Redesigning a nanobody against a homeodomain-type protein from Atribacter

The target was a homeodomain phBC6A51-type domain-containing protein from Atribacter, and the sequence used may be one domain of a larger protein. Homeodomains are best known as small helical folds that bind DNA. The binder was a nanobody, a single antibody domain that reaches its target mostly through three loops, CDR1, CDR2 and CDR3. Structures and outcomes alike were computed, not measured, so any of the binding effects described here could be wrong.

Target sequence: MVETSKKMLRKKEKAIACLITQPTITLAAQEAGISQSTMFRWLNDSEFQAVFRKAKKEIVGHALTQVQKSVTKAVETLLDVMGNGVVESAKVSAAKTILELAIRAVEIEDLEERLEALEKRMMDDERH

Starting nanobody sequence: QVQLQESGGGLVQAGGSLRLSCAASGRSISRYNMGWFRQAPGKEREFVAAVNSIDGSTYYADSVKGRFTISRDNAKNTVFLQMNSLKPEDTAVYYCAGTRDPYGIGLPDGMKYWGKGTQVTVSS

This is the structural model for those sequences.
């Protein structure tokens, strides 16, 4: 019984790892070597679901942090090439890239404001 | 953002069949995992069936396996539940539901959008 419980725990840990990397329950079950029905049953257990969600949240959070660090370094590299580069075509390319990013950032902020306003109107319409 | 409306409920004799429809508006359901839940008087809302948006895989409660079939028609923006070999125990209000979260489709709390429900009554 103790050996069976440890084997089951290892299966559940593997299942969680597969759920994090796969886009569907069926694909995750295939990778984990268990039936679709078993994986679905585990996901409907509140304790299993909570462990899965916590693990996923930690991994996604780490990935987002790594992306943020990479963006900062990329911008610093472009600024360095633009200011201190010796190849004129590289300096022009860096300046163009920075300008494009600035324009896109303004466009994204405007789109977000428009989406928020639309979502508010849709919520108000649902109430009436 | 998605409005769901069920239809096709009614009174049917035990052993009979019904086909429920769930018409969606507001957005295409092609990106949504869609499902059916039911609630009998005095009981909690329970899972019946679901279909995944990405790979089309289907999931069923044990109590309905082999008798119920979920399907979707993205062109009509509609989800169906074919219910065969109906039993008095299947009597409930049936709700259509949708979510983008593929991992919570068997739980009411995992669903974001709900229809208003349609009554199914199976007489003995």
């Amino acid at each position: 019984m103790v050996e069976t419980s440890k084997k089951m725990l290892r299966k559940k840990e593997k299942a969680i790892a597969c759920l994090i990397t796969q886009p569907t329950i069926t694909l995750a079950a295939q990778e984990a070597g268990i039936s679709q029905s078993t994986m679905f049953r585990w996901l409907n257990d509140s304790e299993f679901q909570a462990v899965f969600r916590k693990a996923k949240k930690e991994i996604v959070g780490h990935a987002l942090t790594q992306v943020q660090k990479s963006v900062t370094k990329a911008v610093e590299t472009l600024l360095d090439v633009m200011g201190n580069g010796v190849v004129e075509s590289a300096k022009v390319s860096a300046a163009k890239t920075i300008l494009e990013l600035a324009i896109r950032a303004v466009e994204i902020e405007d789109l977000e404001e428009r989406l928020e306003a639309l979502e508010k109107r849709m919520m108000d319409d649902e109430r009436h | 953002q998605v409005q769901l409306q069920e239809s096709g409920g009614g009174l049917v004799q035990a052993g009979g069949s019904l086909r429920l429809s769930c018409a969606a508006s507001g957005r295409s359901i092609s990106r949504y995992n869609m499902g059916w839940f039911r609630q009998a008087p005095g009981k909690e809302r329970e899972f019946v069936a679901a279909v995944n948006s990405i790979d089309g895989s289907t999931y069923y409660a044990d109590s309905v396996k082999g008798r119920f079939t979920i399907s979707r028609d993205n062109a009509k923006n509609t989800v169906f539940l074919q219910m065969n070999s109906l039993k008095p125990e299947d009597t409930a209000v049936y709700y259509c539901a949708g979510t983008r979260d593929p991992y919570g489709i068997g739980l009411p709390d995992g669903m974001k959008y709900w229809g208003k429900g349609t009554q199914v009554t199976v007489s003995s």

Residues are numbered sequentially along each chain, not by an antibody scheme. The site on the target combined a short loop, Q22, P23 and T24, with the helices on either side. Those helices offered a greasy patch (L19, I25, F40, L43 and F52) edged by polar and charged residues such as T26, Q36, N44, Q49, R53 and K56. In the starting model, CDR2 of the nanobody lay over T24, T26 and Q36, while CDR3 reached across the greasy patch towards R53. Each design below changed one or two binder residues in the running best, which at first was the starting nanobody.

The first design combined two swaps, I to V at position 54 in CDR2 and Y to L at position 103 in CDR3. I54 rested against the target's T24. Y103 sat among L19, I25, L43 and F52, and its side chain also hydrogen-bonded to the backbone of L19 and Q22. The pair was likely a far poorer binder than the running best, which stayed in place. The model gave no dependable placement for either new residue. Leucine is greasy but lacks both the ring and the hydroxyl of tyrosine, which may have mattered, though the two swaps were not separated.

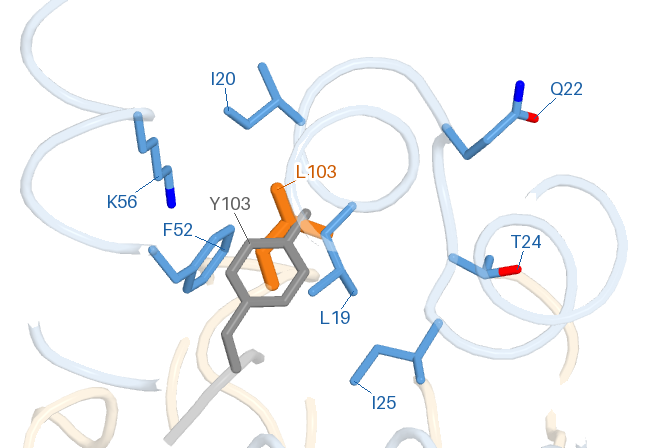
Y103L in the binder, with the old side chain in gray, the new one in orange and target residues L19, I20, Q22, T24, I25, F52 and K56 in blue. The close-ups each come from a single predicted structure, whose polar contacts are dashed; only those that persist from model to model count as bonds in the text.

The next design made a single swap, D to S at position 55 in CDR2. D55 touched the target's T24 and hydrogen-bonded to it. With serine there, the binder's engagement with the target was predicted to be badly impaired, and the running best was kept. No trustworthy pose came with the prediction. Serine is shorter than aspartate and carries no charge, so it was probably a weak substitute beside T24.

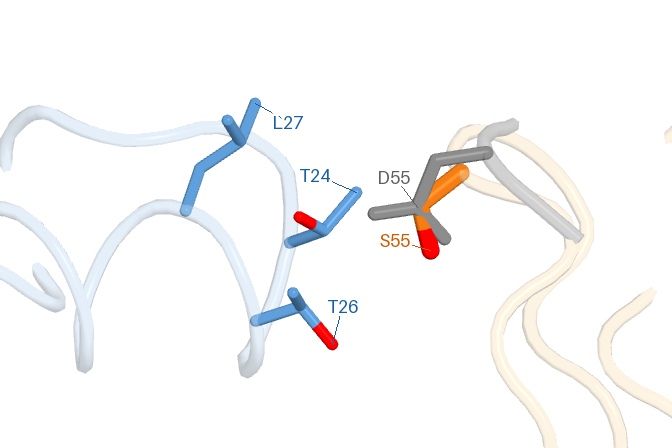
D55S in the binder, laid onto the earlier design's pose, near target residues T24, T26 and L27.

Two swaps followed together, N to P at position 52 in CDR2 and G to H at position 106 in CDR3. N52 lay against T24, and G106 made only light contact with the target's F40 and N44. For this pair, predicted binding was much lower than for the running best, which did not change. The new contacts could not be read with confidence. Histidine is far bulkier than glycine and may have crowded F40 and N44, but proline could equally have been at fault.

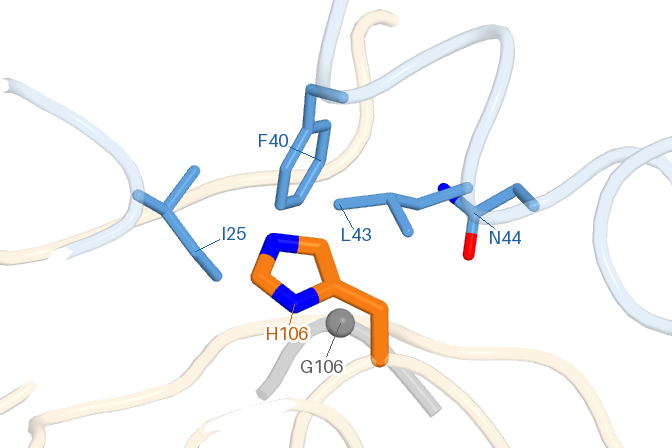
G106H in the binder, near target residues I25, F40, L43 and N44.

Then came P to R at position 102 in CDR3, alone. P102 brushed against P23 and I25 of the target. The arginine version was likely a much poorer binder than the running best, and it was set aside. Its pose was too uncertain to show where the arginine went. A long, charged side chain was probably ill suited to a spot where a compact residue had met a proline and an isoleucine.

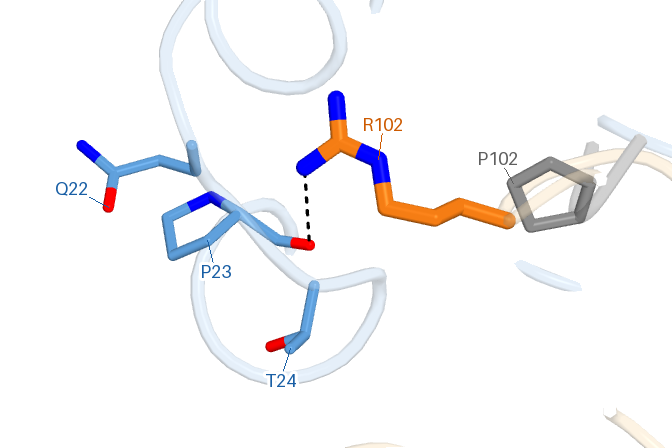
P102R in the binder, near target residues Q22, P23 and T24.

Another pair joined Y to W at position 59 in CDR2 with L to Q at position 107 in CDR3. Y59 lay over I25, Q36 and F40 and hydrogen-bonded to T26, while L107 rested on N44. If the binder took on both swaps, its engagement with the target would likely be impaired, plainly though not drastically, so the running best stood. The model did not settle on clear contacts. Tryptophan is larger than tyrosine and may have fitted less easily, but the glutamine could also have contributed.

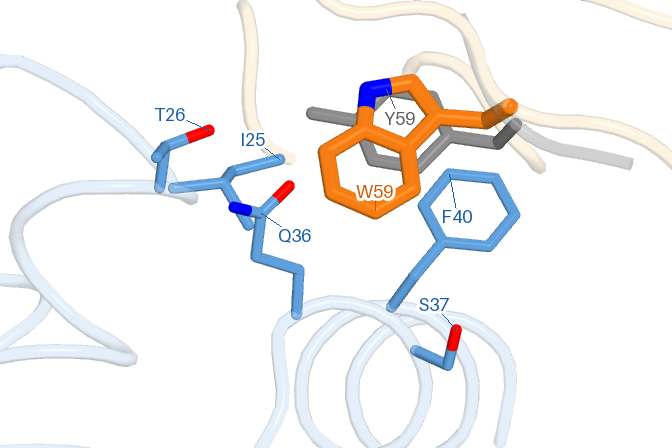
Y59W in the binder, near target residues I25, T26, Q36, S37 and F40.

The next design stayed within CDR2, with I to L at position 54 and S to T at position 57. I54 touched T24, and S57 hydrogen-bonded to T26. Predicted binding was lower than for the running best, again by a plain margin, and neither swap was kept. Both are mild changes, and without a reliable pose the contacts do not explain the loss.

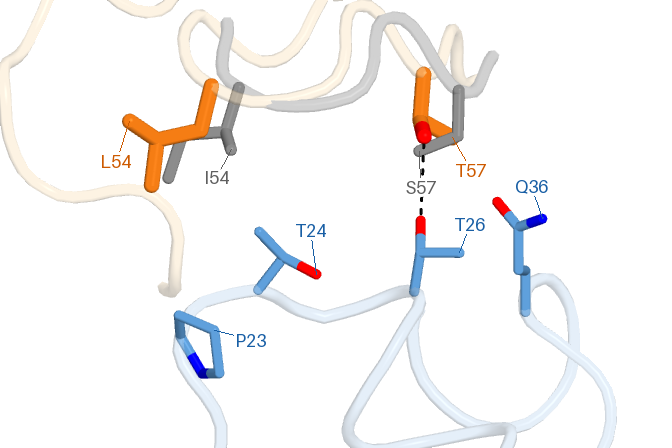
I54L and S57T in the binder, near target residues P23, T24, T26 and Q36.

The swap of D to S at position 55 was then tried again, this time with G to K at position 106. As before, D55 touched and hydrogen-bonded to T24, and G106 lay lightly against F40 and N44. The pair was likely a far poorer binder than the running best, which remained unchanged. No firm contacts were modelled. Since serine at position 55 had already been predicted to do great harm alone, this design says little about lysine at position 106.

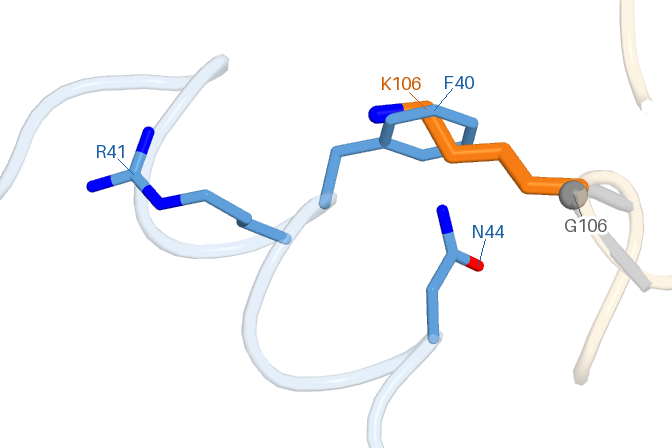
G106K in the binder, laid onto the earlier design's pose, near target residues F40, R41 and N44.

Position 106 changed once more, G to Y, together with S to T at position 57. The glycine's light contact was with F40 and N44, and the serine's hydrogen bond was to T26. With both swaps, engagement with the target was expected to be severely impaired, and the running best was retained. The modelled pose was again unreliable. A large ring in place of a bare glycine may have left too little room, though the threonine cannot be cleared.

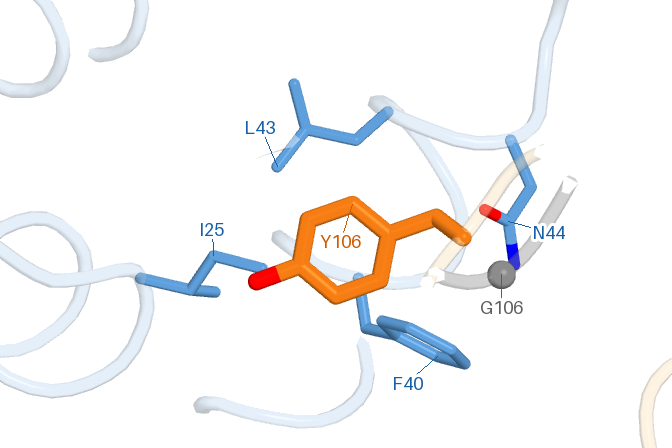
G106Y in the binder, laid onto the earlier design's pose, near target residues I25, F40, L43 and N44.

Two phenylalanines came next, Y to F at position 59 and I to F at position 105 in CDR3. Y59 covered I25, Q36 and F40 and hydrogen-bonded to T26, while I105 lay against I25 and F40. For this pair, predicted binding was higher than for the running best, and both swaps were carried forward. F59 kept its three neighbours but gave up the hydrogen bond to T26, and F105 still met I25 and F40. Elsewhere Y103 gained contact with R53, and N52 drew back from T24. An added aromatic ring at position 105 may have suited the greasy patch, but the swaps were not tested apart.

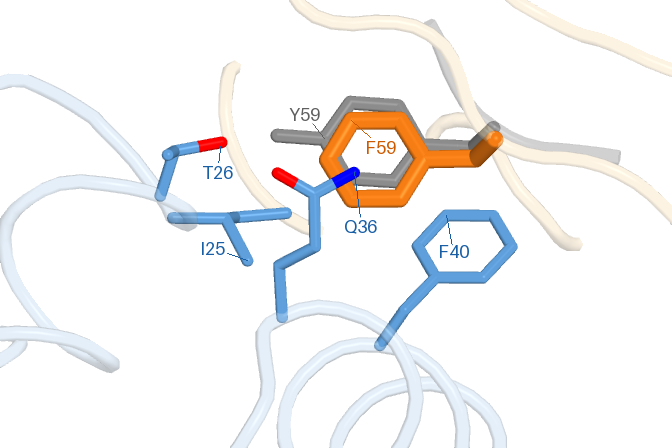
Y59F in the binder, near target residues I25, T26, Q36 and F40.

From this new running best, a design paired R to Q at position 27 in CDR1 with N to R at position 52. R27 had no lasting contact with the target, and N52 now touched T24 only lightly. The double swap was likely a far poorer binder than the running best, and it was dropped. The model could not place the new residues securely. Arginine is much larger than asparagine and charged, so it may have sat badly near T24.

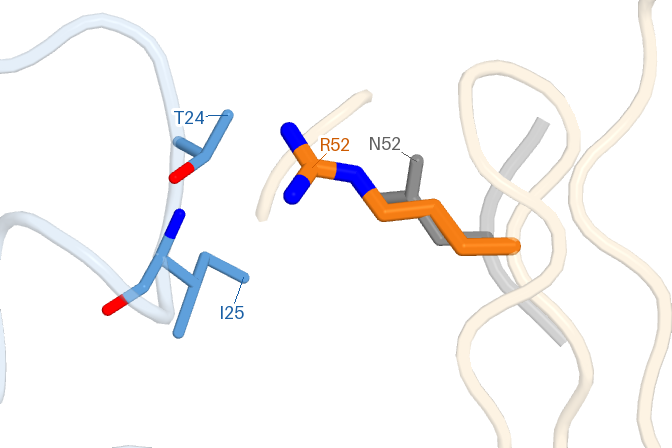
N52R in the binder, near target residues T24 and I25.

Position 103 was revisited alone, with Y to F. In the running best, Y103 touched L19, L43, F52 and R53, and its side chain hydrogen-bonded to K56 and to the backbone of L19. Its own backbone also hydrogen-bonded to Q49. With phenylalanine, the binder's engagement with the target was predicted to be enhanced, and F103 was carried forward. The side-chain hydrogen bonds and the contact with R53 were gone, but the backbone bond to Q49 remained. F103 now met P23, T24 and I25 as well as L19, L43 and F52, and N52 regained T24. The ring without its polar hydroxyl probably suited these largely greasy neighbours better.

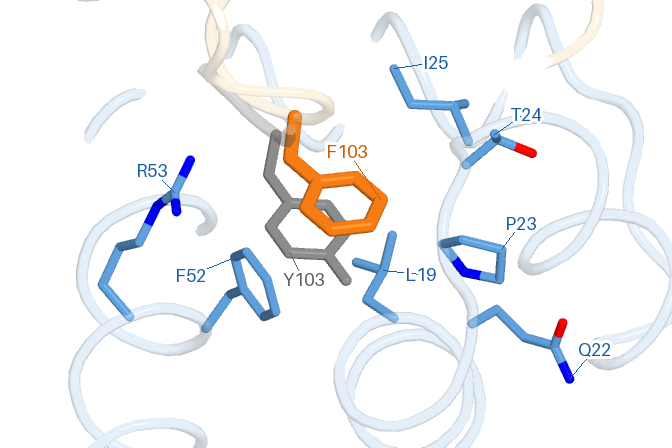
Y103F in the binder, near target residues L19, Q22, P23, T24, I25, F52 and R53.

The next pair was I to L at position 54 and F to H at position 105. I54 touched T24, and F105 lay against I25 and F40. Predicted binding was much lower than for the running best, which held its place. No pose could be trusted. Histidine is more polar than phenylalanine and was probably less at home against I25 and F40, though the leucine was changed alongside it.

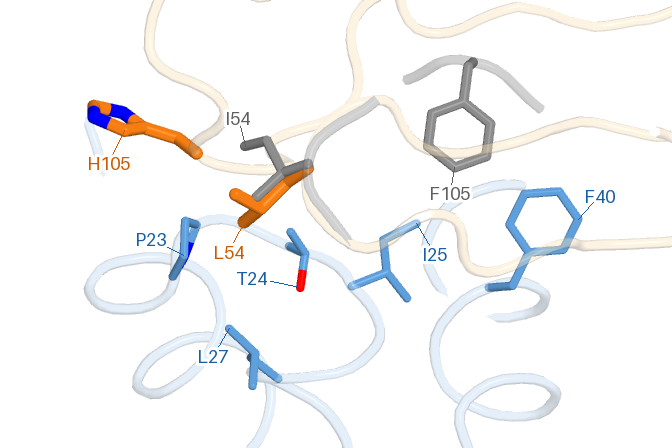
I54L and F105H in the binder, laid onto the earlier design's pose, near target residues P23, T24, I25, L27 and F40.

Two further CDR3 swaps went in together, G to I at position 104 and L to R at position 107. G104 lightly touched Q49 and R53, and L107 rested on N44. The result was likely a much poorer binder than the running best, so neither was adopted. The new contacts were not resolved. Isoleucine adds bulk where glycine had none, which may have disturbed the loop, but the arginine may have been equally to blame.

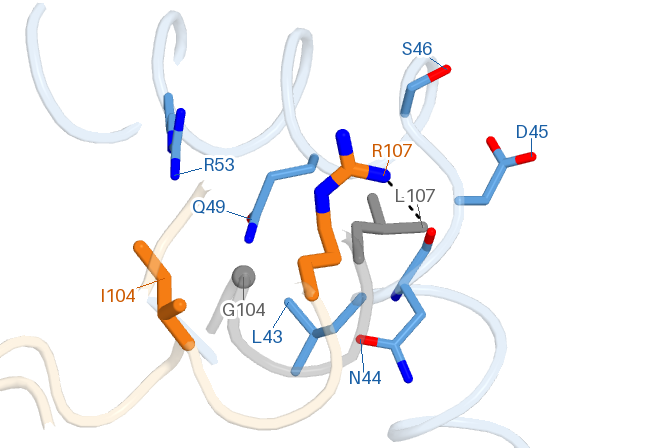
G104I and L107R in the binder, near target residues L43, N44, D45, S46, Q49 and R53.

Then N to Y at position 52 was combined with G to Q at position 104. N52 lay against T24, and G104 made its light contact with Q49 and R53. If the binder took on both swaps, its engagement with the target would likely be greatly impaired, and the running best was left as it was. Again the pose was not dependable. Both new side chains are much larger than the old ones, and either may have caused crowding.

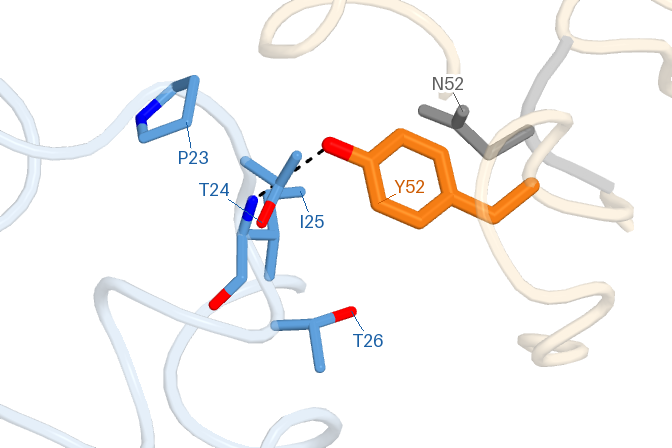
N52Y in the binder, near target residues P23, T24, I25 and T26.

A design with N to D at position 52 and P to S at position 102 followed. N52 touched T24, and P102 lightly met P23 and I25. For this pair, binding was predicted to be higher than for the running best, and both swaps were carried forward. D52 still rested on T24, and the side chain of S102 now hydrogen-bonded to the backbone of P23. That new bond is a likely source of some of the gain, but the share due to D52 is unknown.

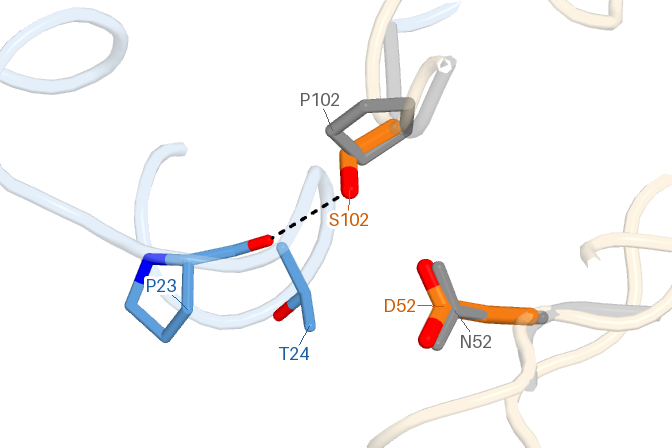
N52D and P102S in the binder, near target residues P23 and T24.

Next, D to Y at position 55 was joined with S to I at position 102. D55 touched and hydrogen-bonded to T24, and S102 held its hydrogen bond to the backbone of P23. The pair was likely a far poorer binder than the running best, which was kept. No clear contacts emerged. The side chain of isoleucine cannot hydrogen-bond, so the link to P23 was probably lost, while tyrosine also removed the aspartate's charge.

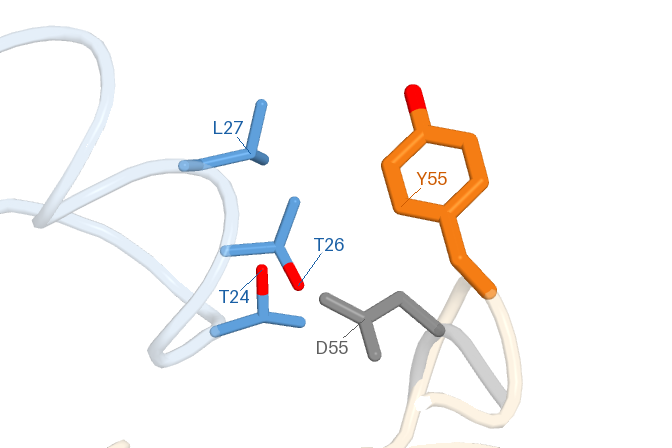
D55Y in the binder, near target residues T24, T26 and L27.

Another pair set D to S at position 52 beside D to Y at position 101 in CDR3. D52 touched T24, and D101 formed a salt bridge with the target's R53. With both swaps, engagement was expected to be severely impaired, and the running best stood. The pose was too unsure to interpret. Tyrosine has no negative charge to pair with R53, a probable reason for the loss, though D52 had changed too.

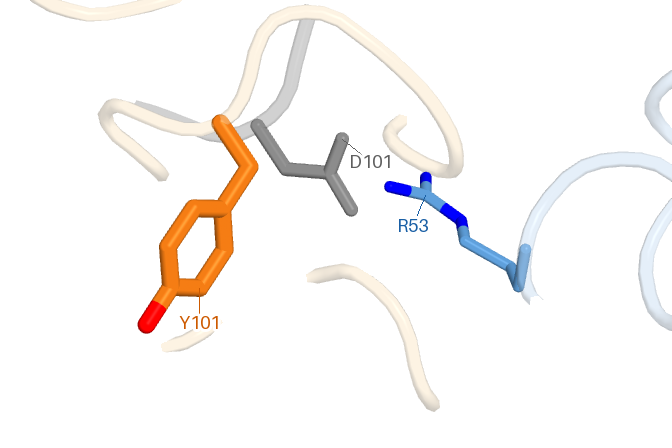
D101Y in the binder, laid onto the earlier design's pose, near target residue R53.

A single swap, D to T at position 101, then changed the salt-bridge residue by itself. Predicted binding was much lower than for the running best, which again remained. This time the contacts could be read. T101 had no lasting contact with the target, and two neighbours lost theirs: S102 its hydrogen bond to the backbone of P23, and F103 its backbone hydrogen bond to Q49. Threonine is uncharged and cannot form a salt bridge with R53, which probably accounts for much of the loss.

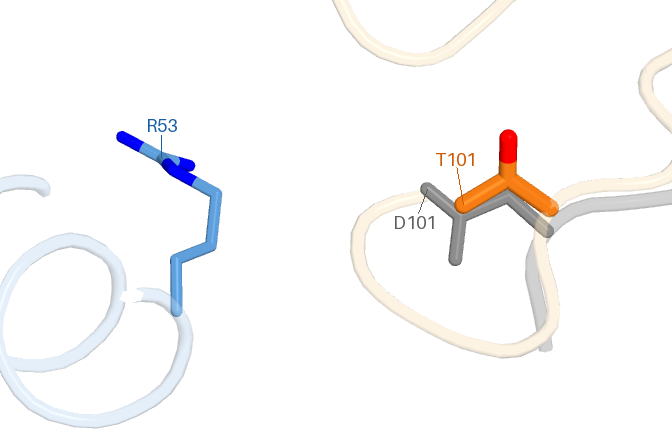
D101T in the binder, near target residue R53.

The best design overall was therefore the one carrying D52, F59, S102, F103 and F105, predicted to bind far better than the starting nanobody. Its modelled interface deserves only moderate confidence.

Final nanobody sequence: QVQLQESGGGLVQAGGSLRLSCAASGRSISRYNMGWFRQAPGKEREFVAAVDSIDGSTFYADSVKGRFTISRDNAKNTVFLQMNSLKPEDTAVYYCAGTRDSFGFGLPDGMKYWGKGTQVTVSS

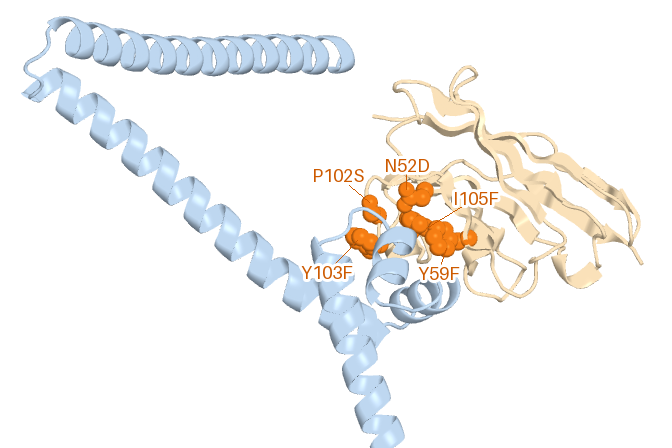
The whole final complex, with the target in pale blue, the binder in pale orange and the side chains that differ from the start as orange spheres.

The predictions favor a binder that sets aromatic side chains against the target's greasy patch and a few well-placed polar ones around it. At position 103, phenylalanine is the clearest choice, since it was tested alone over tyrosine, and leucine fared badly in a pair. Phenylalanine at positions 59 and 105 also looks suitable against I25 and F40, although the two arrived together. At position 101 the predictions call for aspartate facing R53, and losing it alone was costly.

Over the loop of the target, aspartate at position 55 should stay, as serine alone was predicted to be much worse. Position 102 seems to want something small that can hydrogen-bond to the backbone of P23, and arginine there is best avoided. Aspartate at position 52 is acceptable and perhaps helpful, but it was never judged apart from S102. I54, S57 and L107 are best left alone, with the caution that their replacements were always tried in pairs. The same caution covers the glycines at positions 104 and 106, where every larger side chain came in a design predicted to be much worse.